# Substitutions in a minibinder against CtsR

Our target was CtsR, a transcriptional regulator from Bacilli, with this sequence: MHNMSDIIEQYLKQLLEEAQDDVVVIKRAHIAEKFDCVPSQLNYVIKTRFTNEHGYQIESKRGGGGYIRITKIESNNKAAFIEHLMELTGKQISQQNAERIIEGLHQNELINEREKKIILGTIHRDVLMIDVPYRDYIRANILQNVLNIIHYN

Our starting point was this 76-residue minibinder: DILALIVILLRAGAMSPPELAAARRIVKAMLEIRDERSDDDDEDMDEEDIFLIQLENELEDALEDAEEEEAARRRR

The predicted pose of the binder on its target:
Amino acid sequence: MHNMSDIIEQYLKQLLEEAQDDVVVIKRAHIAEKFDCVPSQLNYVIKTRFTNEHGYQIESKRGGGGYIRITKIESNNKAAFIEHLMELTGKQISQQNAERIIEGLHQNELINEREKKIILGTIHRDVLMIDVPYRDYIRANILQNVLNIIHYN
Amino acid sequence: DILALIVILLRAGAMSPPELAAARRIVKAMLEIRDERSDDDDEDMDEEDIFLIQLENELEDALEDAEEEEAARRRR
């Protein structure tokens, strides 16, 4: 299934794959015209599909004449990407932020869809039946162990 | 309001392909109006923008699914 957000995401990822230095600069107006979409839809795609947890750095200038610079961070270095995710996870992590880390693992093909679902289930607040702040510590500990397993395999 | 009705009908699977297309056009028009009102967009998106974009995506997915299901029946 392909909605406009998926189509824009695929196009931008293709541009990044073709870029020699893992950097793409796009103009908001050009994308809006190309896909016949509202500018906020492009902003949505950038903010939800091209996050630090997914391995991207975004630099942007607002407005219709503005630009978005997308840099793929360490896309050719599995170890560095996983170390970045470990740093983002830290010693405590909310469920929402852990979900972003796990989605980033899946988007970069480090885990498959079934593995993603299993990990998401194990860190859910309904399974981790303990009060804050200990729930967030346990969640981070689980995710750090998952990242270590992926790192050395 | 009309957005609530669209959500209820979409969740129930109660819209035909023409109705899905019409609902999608309504949601897109709402986004276009909001974009025109925000001539100095100090924020990228607010919660209503996010909701409307997600709803439009869901309507597009549902329309594509309904069209594929119809095509599959014709191959019988």

Let's begin with the site. It took in the target's N-terminal residues, Met1 to Asp6, a stretch from Asp36 to Lys47 that is largely helical, and Arg28 and the loop around Arg62. The binder faced it with its second helix, its third helix and the acidic loop between them. All the structures and binding outcomes here were predicted by computer, and none was measured. Each design was built on the running best and compared with it.

## Asp42Ser

When Asp42Ser was introduced into the binder, predicted binding stayed about the same. This loop aspartate had only grazed the target's Arg62, and the serine only grazed the target's Asn43. One marginal contact replaced another, and the starting design remained the running best.

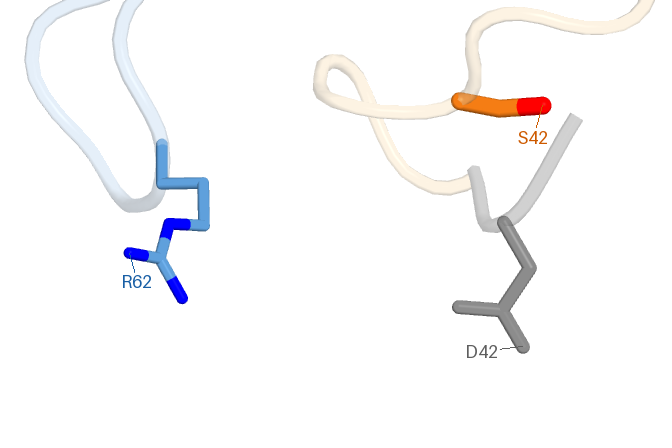
Asp42Ser near the target's Arg62, with the old side chain gray, the new one orange and target residues blue. Each close-up shows one of several predicted models, with close polar atoms joined by dashes; the text follows the consensus of the predictions, so the two can differ.

## Asp42Gly/Glu64Leu

What Asp42Gly/Glu64Leu did to predicted binding was leave it roughly as it was. The glycine's backbone hydrogen-bonded to the target's Asn43, and binder Glu43 gained a salt bridge with target Arg28. In the third helix, leucine lay against the target's His2 but gave up the glutamate's hydrogen bond to that backbone, and both positions 61 and 64 lost touch with target Met1. Gains and losses may have cancelled, and neither substitution was kept.

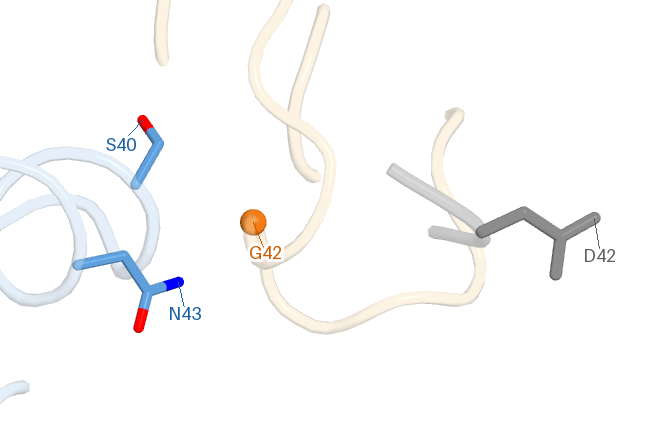
Asp42Gly beside the target's Ser40 and Asn43, with the old binder laid onto the new pose.

## Met45Ala

In the Met45Ala variant, the binder's predicted hold on the target was weaker. The methionine had reached from the loop across the target's Ser40, Asn43, Tyr44 and Lys47. With alanine, the complex could not be modelled reliably, probably because a methyl group covers so little of that surface. Methionine stayed.

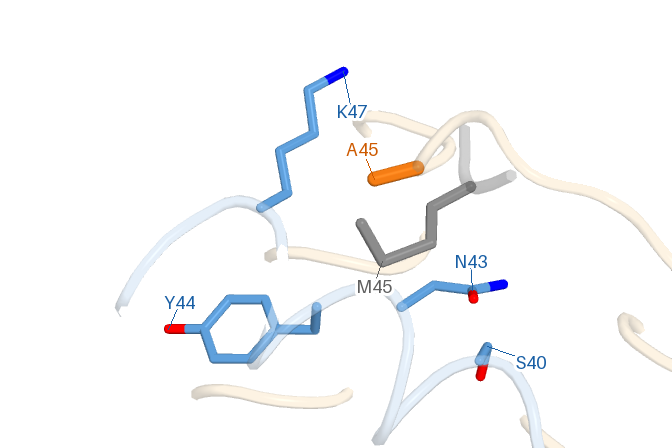
Met45Ala facing the target's Ser40, Asn43, Tyr44 and Lys47.

## Asp41Glu/Glu43Gln/Asp65Met

For Asp41Glu/Glu43Gln/Asp65Met, the computed verdict on binding was neutral. Both loop positions lost a faint contact with the target's Arg62 and merely brushed its Asn43. In the third helix, Asp65 had rested against target Met1, while methionine found no lasting partner. These contacts seemed peripheral, and the set was not kept.

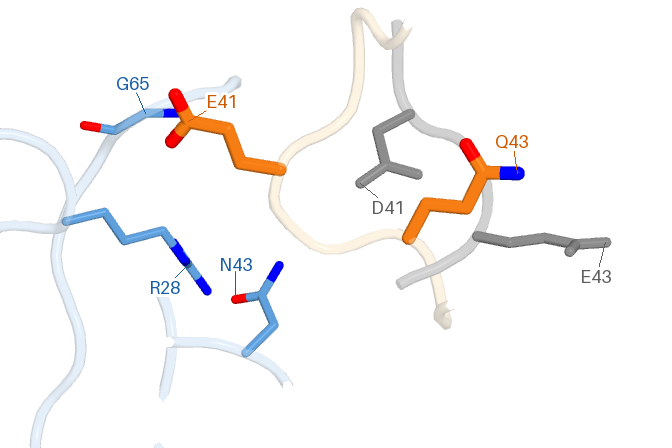
Asp41Glu and Glu43Gln near the target's Arg28 and Asn43, with the old binder laid onto the new pose.

## Met45Leu/Glu60Asp

The effect of Met45Leu/Glu60Asp on predicted binding was an improvement, and this became the running best. Leucine still covered the target's Ser40, Asn43 and Tyr44, though it no longer reached Lys47. In the third helix, aspartate preserved the contact with target Asn3 and the hydrogen bond to the Met4 backbone, while binder Glu64 lost its bond to target His2.

The contacts don't explain the gain. Shorter, less flexible side chains may have done the same work at a lower entropic cost, but we can't credit either one separately.

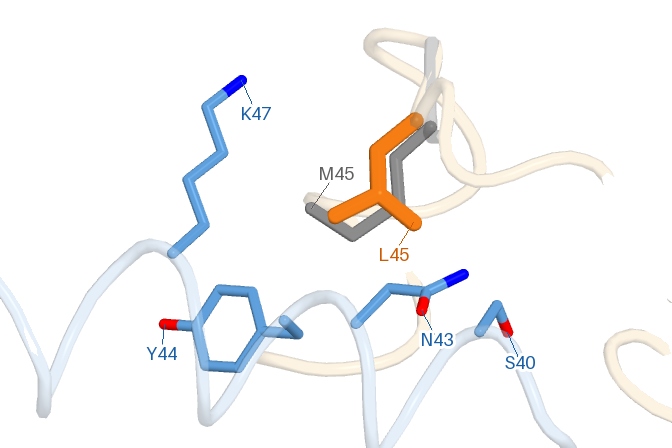
Met45Leu against the target's Ser40, Asn43, Tyr44 and Lys47.

## Lys28Asn/Leu31Phe/Ile50Arg

I'd call Lys28Asn/Leu31Phe/Ile50Arg a heavy loser for predicted binding, and it was dropped. In the second helix, Lys28 had formed a salt bridge with the target's Asp36 and a hydrogen bond to its backbone, and Leu31 had leaned on target Val38. Ile50, in the third helix, had just reached target Tyr44. The variant had no dependable placement, and the lost charge, the bulky ring or the new arginine could each have been responsible.

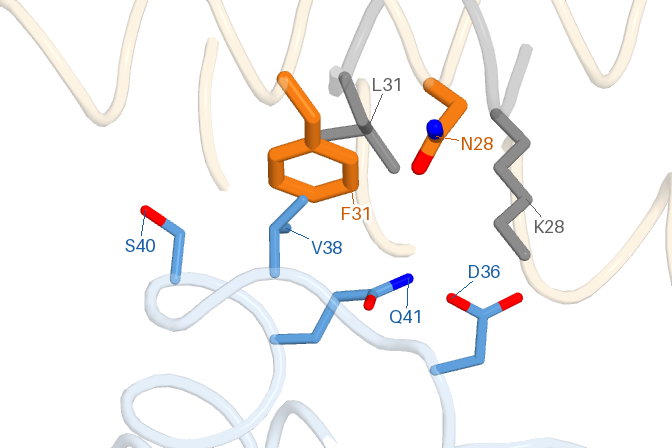
Leu31Phe and Lys28Asn near the target's Asp36, Val38, Ser40 and Gln41.

## Asn57Asp

When Asn57Asp was introduced, predicted binding hardly moved. Aspartate has nearly the shape of asparagine, and from the third helix it kept the contact with the target's Asn3 and the hydrogen bond to Ser5. It added a bond to target Gln41, and binder Asp41 settled against target Arg62. That brought no clear advantage, so asparagine stayed.

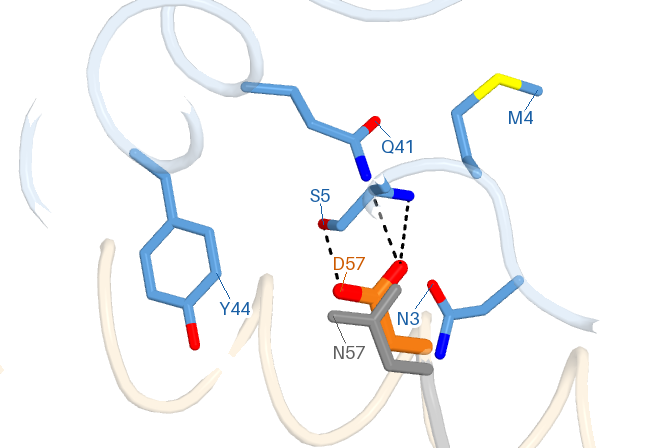
Asn57Asp among the target's Asn3, Ser5, Gln41 and Tyr44.

## Lys28Tyr/Asn57Tyr

What Lys28Tyr/Asn57Tyr did to predicted binding was weaken it sharply, leaving the binder's position uncertain. Tyrosine could not supply the charge that paired Lys28 with the target's Asp36, and its ring was perhaps too large for the place Asn57 held beside target Asn3 and Ser5. Either could have mattered, and both were discarded.

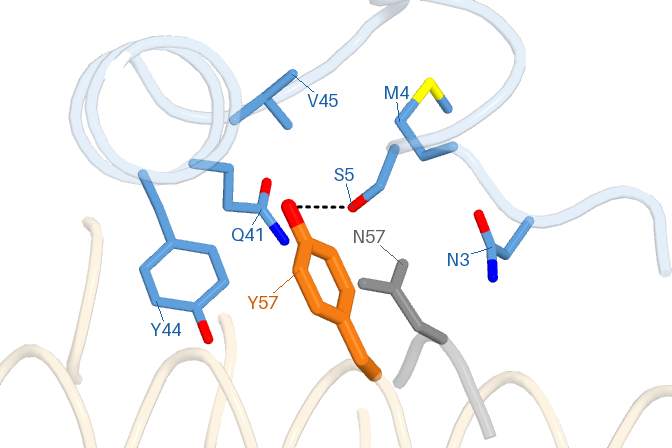
Asn57Tyr near the target's Asn3, Ser5, Gln41 and Tyr44.

## Asn57Leu

In the Asn57Leu variant, the predicted hold was far weaker, and no convincing complex emerged. Here we had position 57 on its own. Leucine is close to asparagine in size but cannot hydrogen-bond through its side chain to the target's Ser5. Since aspartate had been tolerated, I'd infer that this spot needed a polar group. The running best stood.

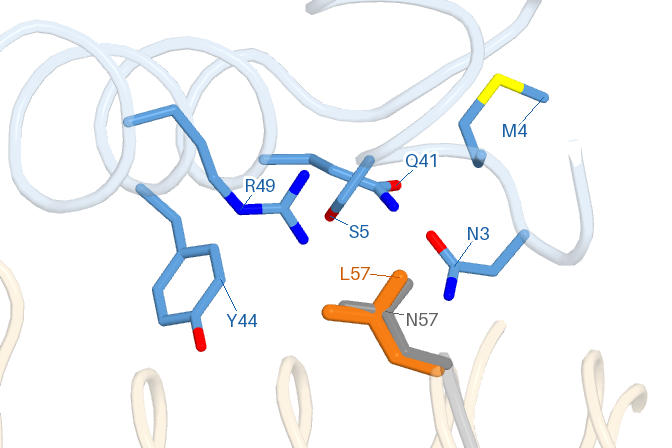
Asn57Leu near the target's Asn3, Ser5 and Gln41, with the variant laid onto the earlier design's pose.

## Ile53Met

For Ile53Met, the computed verdict on binding was unfavorable. From the third helix, isoleucine had nestled against the target's Ser40, Gln41 and Tyr44, whereas the methionine variant could not be placed with confidence. Both are hydrophobic, so the compact, branched shape probably mattered. Isoleucine stayed.

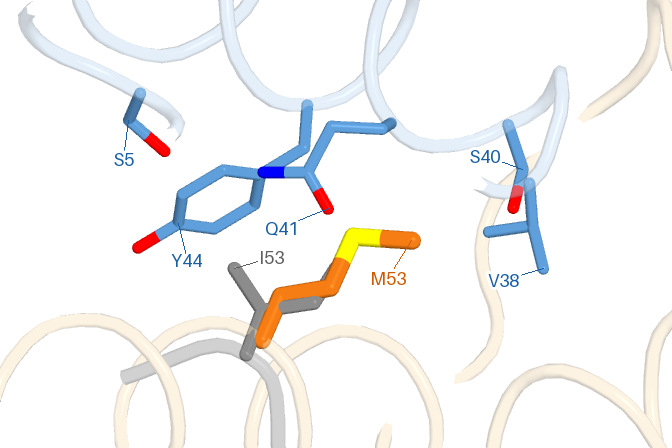
Ile53Met facing the target's Ser40, Gln41 and Tyr44.

## Glu56Ala

The effect of Glu56Ala on predicted binding, judged against the running best, was an improvement, and it was carried forward. The glutamate had scarcely reached the target's Gln41, and alanine made no persistent contact, although binder Glu64 recovered its hydrogen bond to the target's His2 backbone. The benefit was presumably indirect: alanine favors helices, and it removed a charge from a very acidic one.

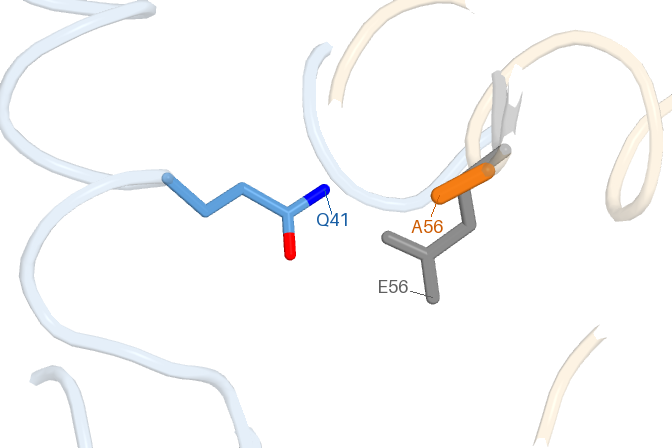
Glu56Ala beside the target's Gln41.

## Asp42Val/Asp61Phe

I'd call Asp42Val/Asp61Phe a loser for predicted binding, and it was set aside. By now, binder Asp42 had a salt bridge with the target's Arg28 and a backbone hydrogen bond to Asn43. Valine traded these for packing against target Asn43, Ile46 and Lys47, and binder Glu43 lost its links to target Arg28 and Ser60.

In the third helix, phenylalanine spread over the target's Met1, His2 and Asn3, but lacked Asp61's hydrogen bond to Asn3. Added hydrophobic contact apparently did not repay the polar losses.

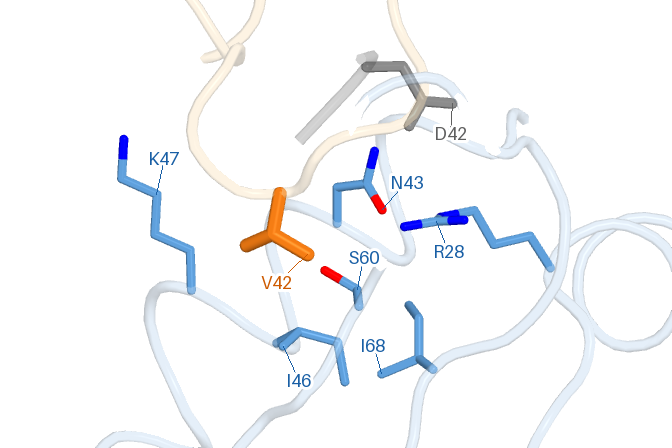
Asp42Val near the target's Arg28, Asn43, Ile46 and Lys47, with the old binder laid onto the new pose.

## Asn57Asp

When Asn57Asp was introduced into the current running best, predicted binding improved, and the substitution was kept. Aspartate bonded to both the side chain and the backbone of the target's Ser5, though the asparagine's bond to Gln41 disappeared. Binder Glu64 also gained a bond to the target's His2 side chain.

Notice that this substitution had been neutral before, and only Glu56Ala separated the two backgrounds. Perhaps removing the neighboring negative charge made the new one easier to accommodate.

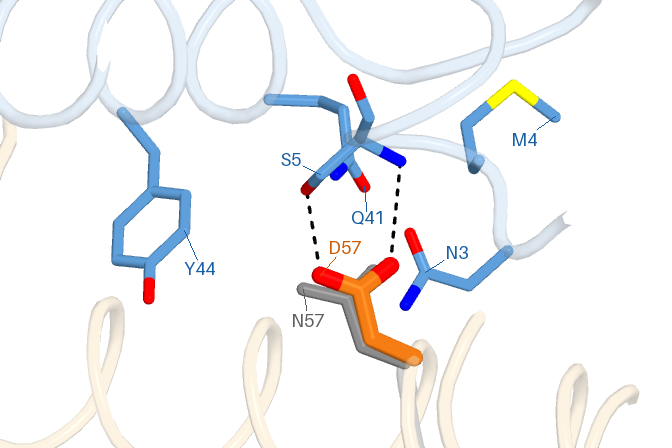
Asn57Asp beside the target's Asn3, Met4, Ser5 and Gln41.

## Leu45Gln/Asp61Met

What Leu45Gln/Asp61Met did to predicted binding was weaken it greatly, so neither was retained. Glutamine still touched the target's Asn43 and Tyr44, and both it and binder Asp35 gained hydrogen bonds to target Ser40. Methionine lay along target Met1 to Asn3 without the aspartate's bond to Asn3. Losing that bond, or burying a polar amide where leucine had been, may have outweighed the gains.

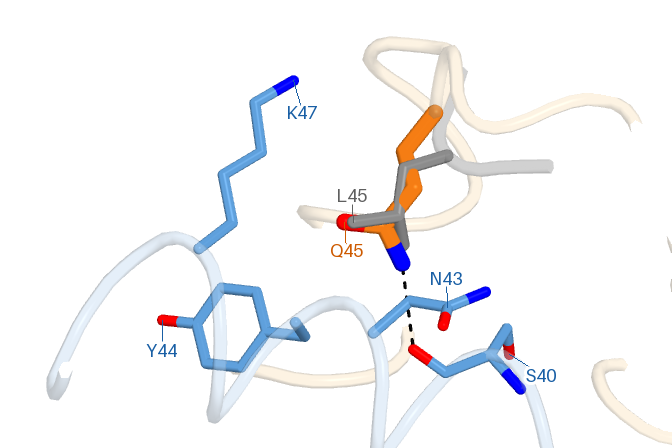
Leu45Gln against the target's Ser40, Asn43, Tyr44 and Lys47.

## Leu45Ile/Ile53Arg

In the Leu45Ile/Ile53Arg variant, the predicted hold was much weaker, with no trustworthy arrangement of the partners. Both original residues had pressed against the target's Ser40 and Tyr44. A long, charged arginine looks ill suited to that snug patch, but isoleucine's different branching could also have hurt. The pair was dropped.

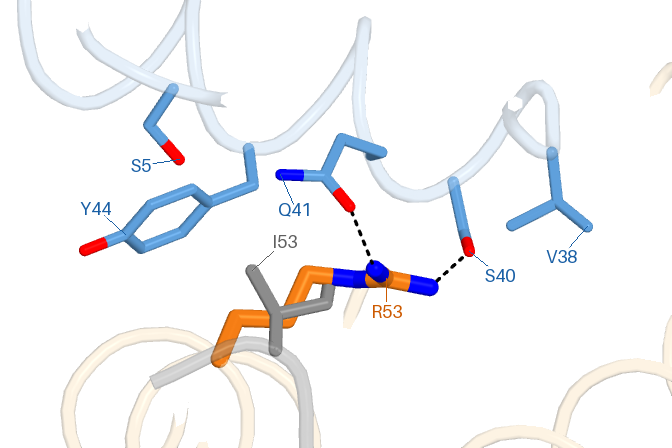
Ile53Arg facing the target's Val38, Ser40, Gln41 and Tyr44.

## Asp57Glu/Asp61Glu/Asp65Ser

For Asp57Glu/Asp61Glu/Asp65Ser, the computed verdict on binding was unfavorable, and the running best stood. Glu57 kept the bond to the target's Ser5 side chain but lost the one to its backbone. Glu61 still bonded to target Asn3, with its packing shifted to His2, and position 65 had no stable partner either way. Binder Gln54 also stopped resting on target Tyr44. The longer acids may have disturbed a close fit.

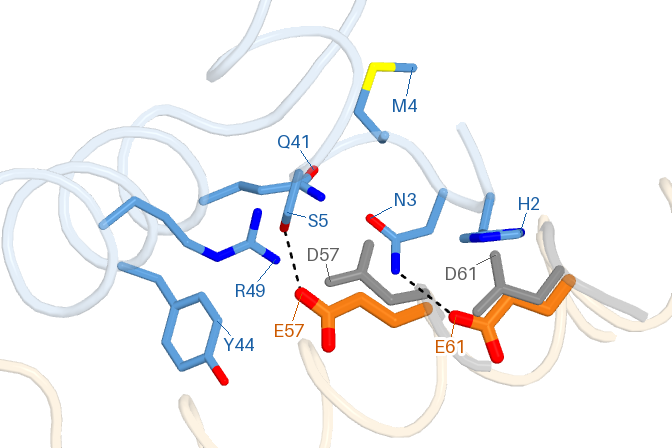
Asp57Glu and Asp61Glu near the target's His2, Asn3, Ser5 and Tyr44.

## Asp60Glu/Asp65Glu

The effect of Asp60Glu/Asp65Glu on predicted binding was a large reduction, and neither was kept. Glu60 made the same contacts as aspartate with the target's Asn3 and Met4, and Glu65 newly reached Met1. The losses lay nearby: binder Asp57 released the target's Ser5 backbone, and binder Glu64 lost contact with the His2 side chain. Extra length may have nudged the helix, although these changes hardly explain so large a drop.

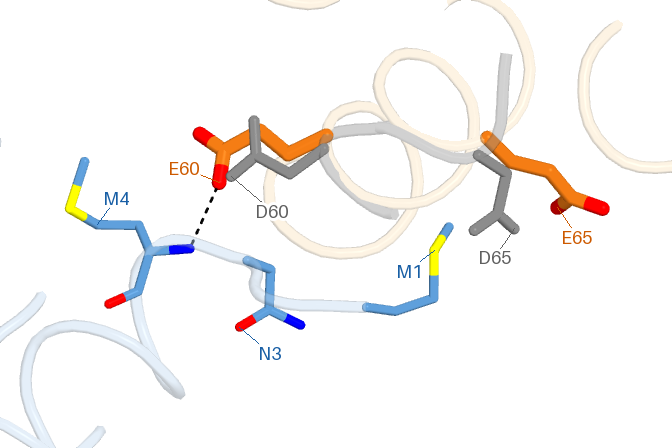
Asp60Glu and Asp65Glu beside the target's Met1, Asn3 and Met4.

## Ser38Lys/Gln54Arg/Glu64Gln

I'd call Ser38Lys/Gln54Arg/Glu64Gln a winner for predicted binding, and all three were carried forward. In the loop, lysine hydrogen-bonded to the target's Ser40, where serine had lacked a regular partner. Binder Asp35 also gained bonds to that residue, and binder Asp41 met target Arg62. Arginine preserved Gln54's packing and hydrogen bond with target Tyr44, while Gln64 gave up its bonds to target His2.

Each substitution also made this acidic binder less negative, which may have helped, but none was tested alone.

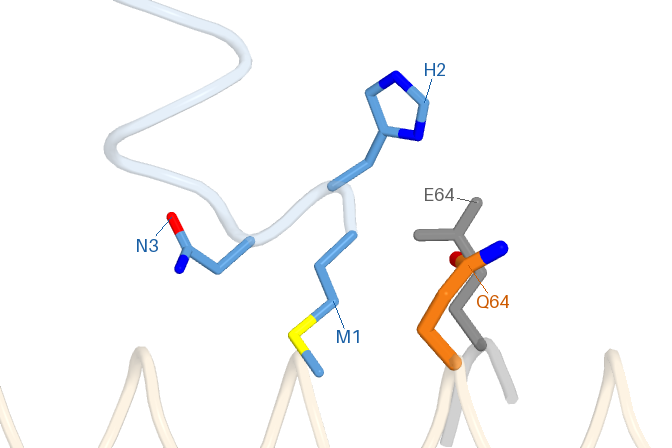
Glu64Gln near the target's Met1, His2 and Asn3.

## Asp35Glu

When Asp35Glu was introduced, predicted binding stayed about the same. From the second helix, glutamate kept the aspartate's contact with the target's Pro39 and its hydrogen bonds to Ser40, adding some contact with Val38. Either acid seemed to fit, and aspartate stayed.

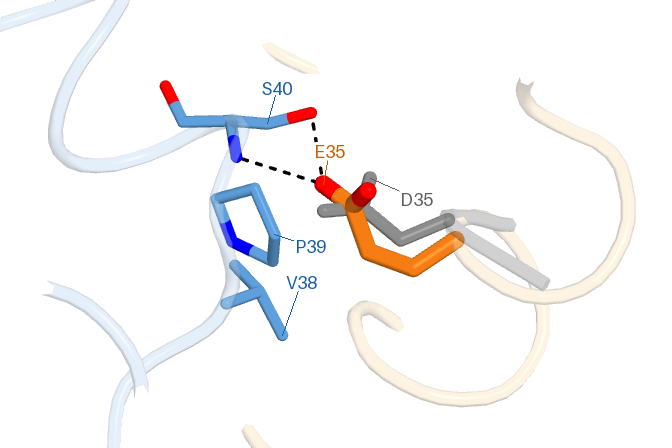
Asp35Glu against the target's Val38, Pro39 and Ser40.

## What the predictions favored

The overall best design carried Ser38Lys/Met45Leu/Gln54Arg/Glu56Ala/Asn57Asp/Glu60Asp/Glu64Gln. Its interface was modelled with confidence, and its predicted binding was far better than the starting design's.

Here is its sequence: DILALIVILLRAGAMSPPELAAARRIVKAMLEIRDERKDDDDEDLDEEDIFLIRLADELDDALQDAEEEEAARRRR

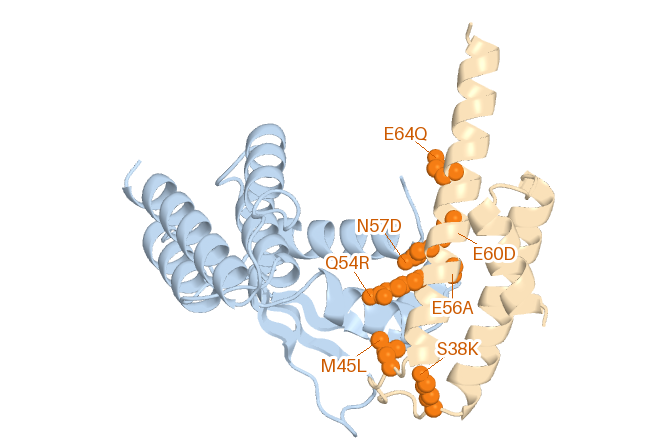
The final complex, with the target pale blue, the binder pale orange and the side chains that differ from the start as orange spheres.

So what did this target want? Around its Ser40 and Tyr44, the predictions favored compact hydrophobic side chains, the binder's Leu45 and Ile53, with Arg54 bonding to the tyrosine. Along its N-terminus, they favored short hydrogen-bonding groups, the binder's Asp57, Asp60 and Asp61, with alanine at 56. The evidence was most direct at 53, 56 and 57, and for needing more than alanine at 45.

Around that core, the best design paired binder Lys28 with target Asp36, set Leu31 and Glu32 against target Val38, and offered Asp35 and Lys38 to target Ser40. Its loop acids, Glu43 and Asp44, formed salt bridges with target Arg28 and Arg62, respectively. Of these supporting positions, only 35 was varied alone, and it accepted either acid.

The predictions argued against alanine at binder position 45, methionine at 53 and leucine at 57. More tentatively, because these came in combinations, they discouraged replacing Lys28, putting a polar residue at 45, a charge at 53 or a hydrophobic residue at 61, and lengthening the aspartates that faced the target's N-terminus.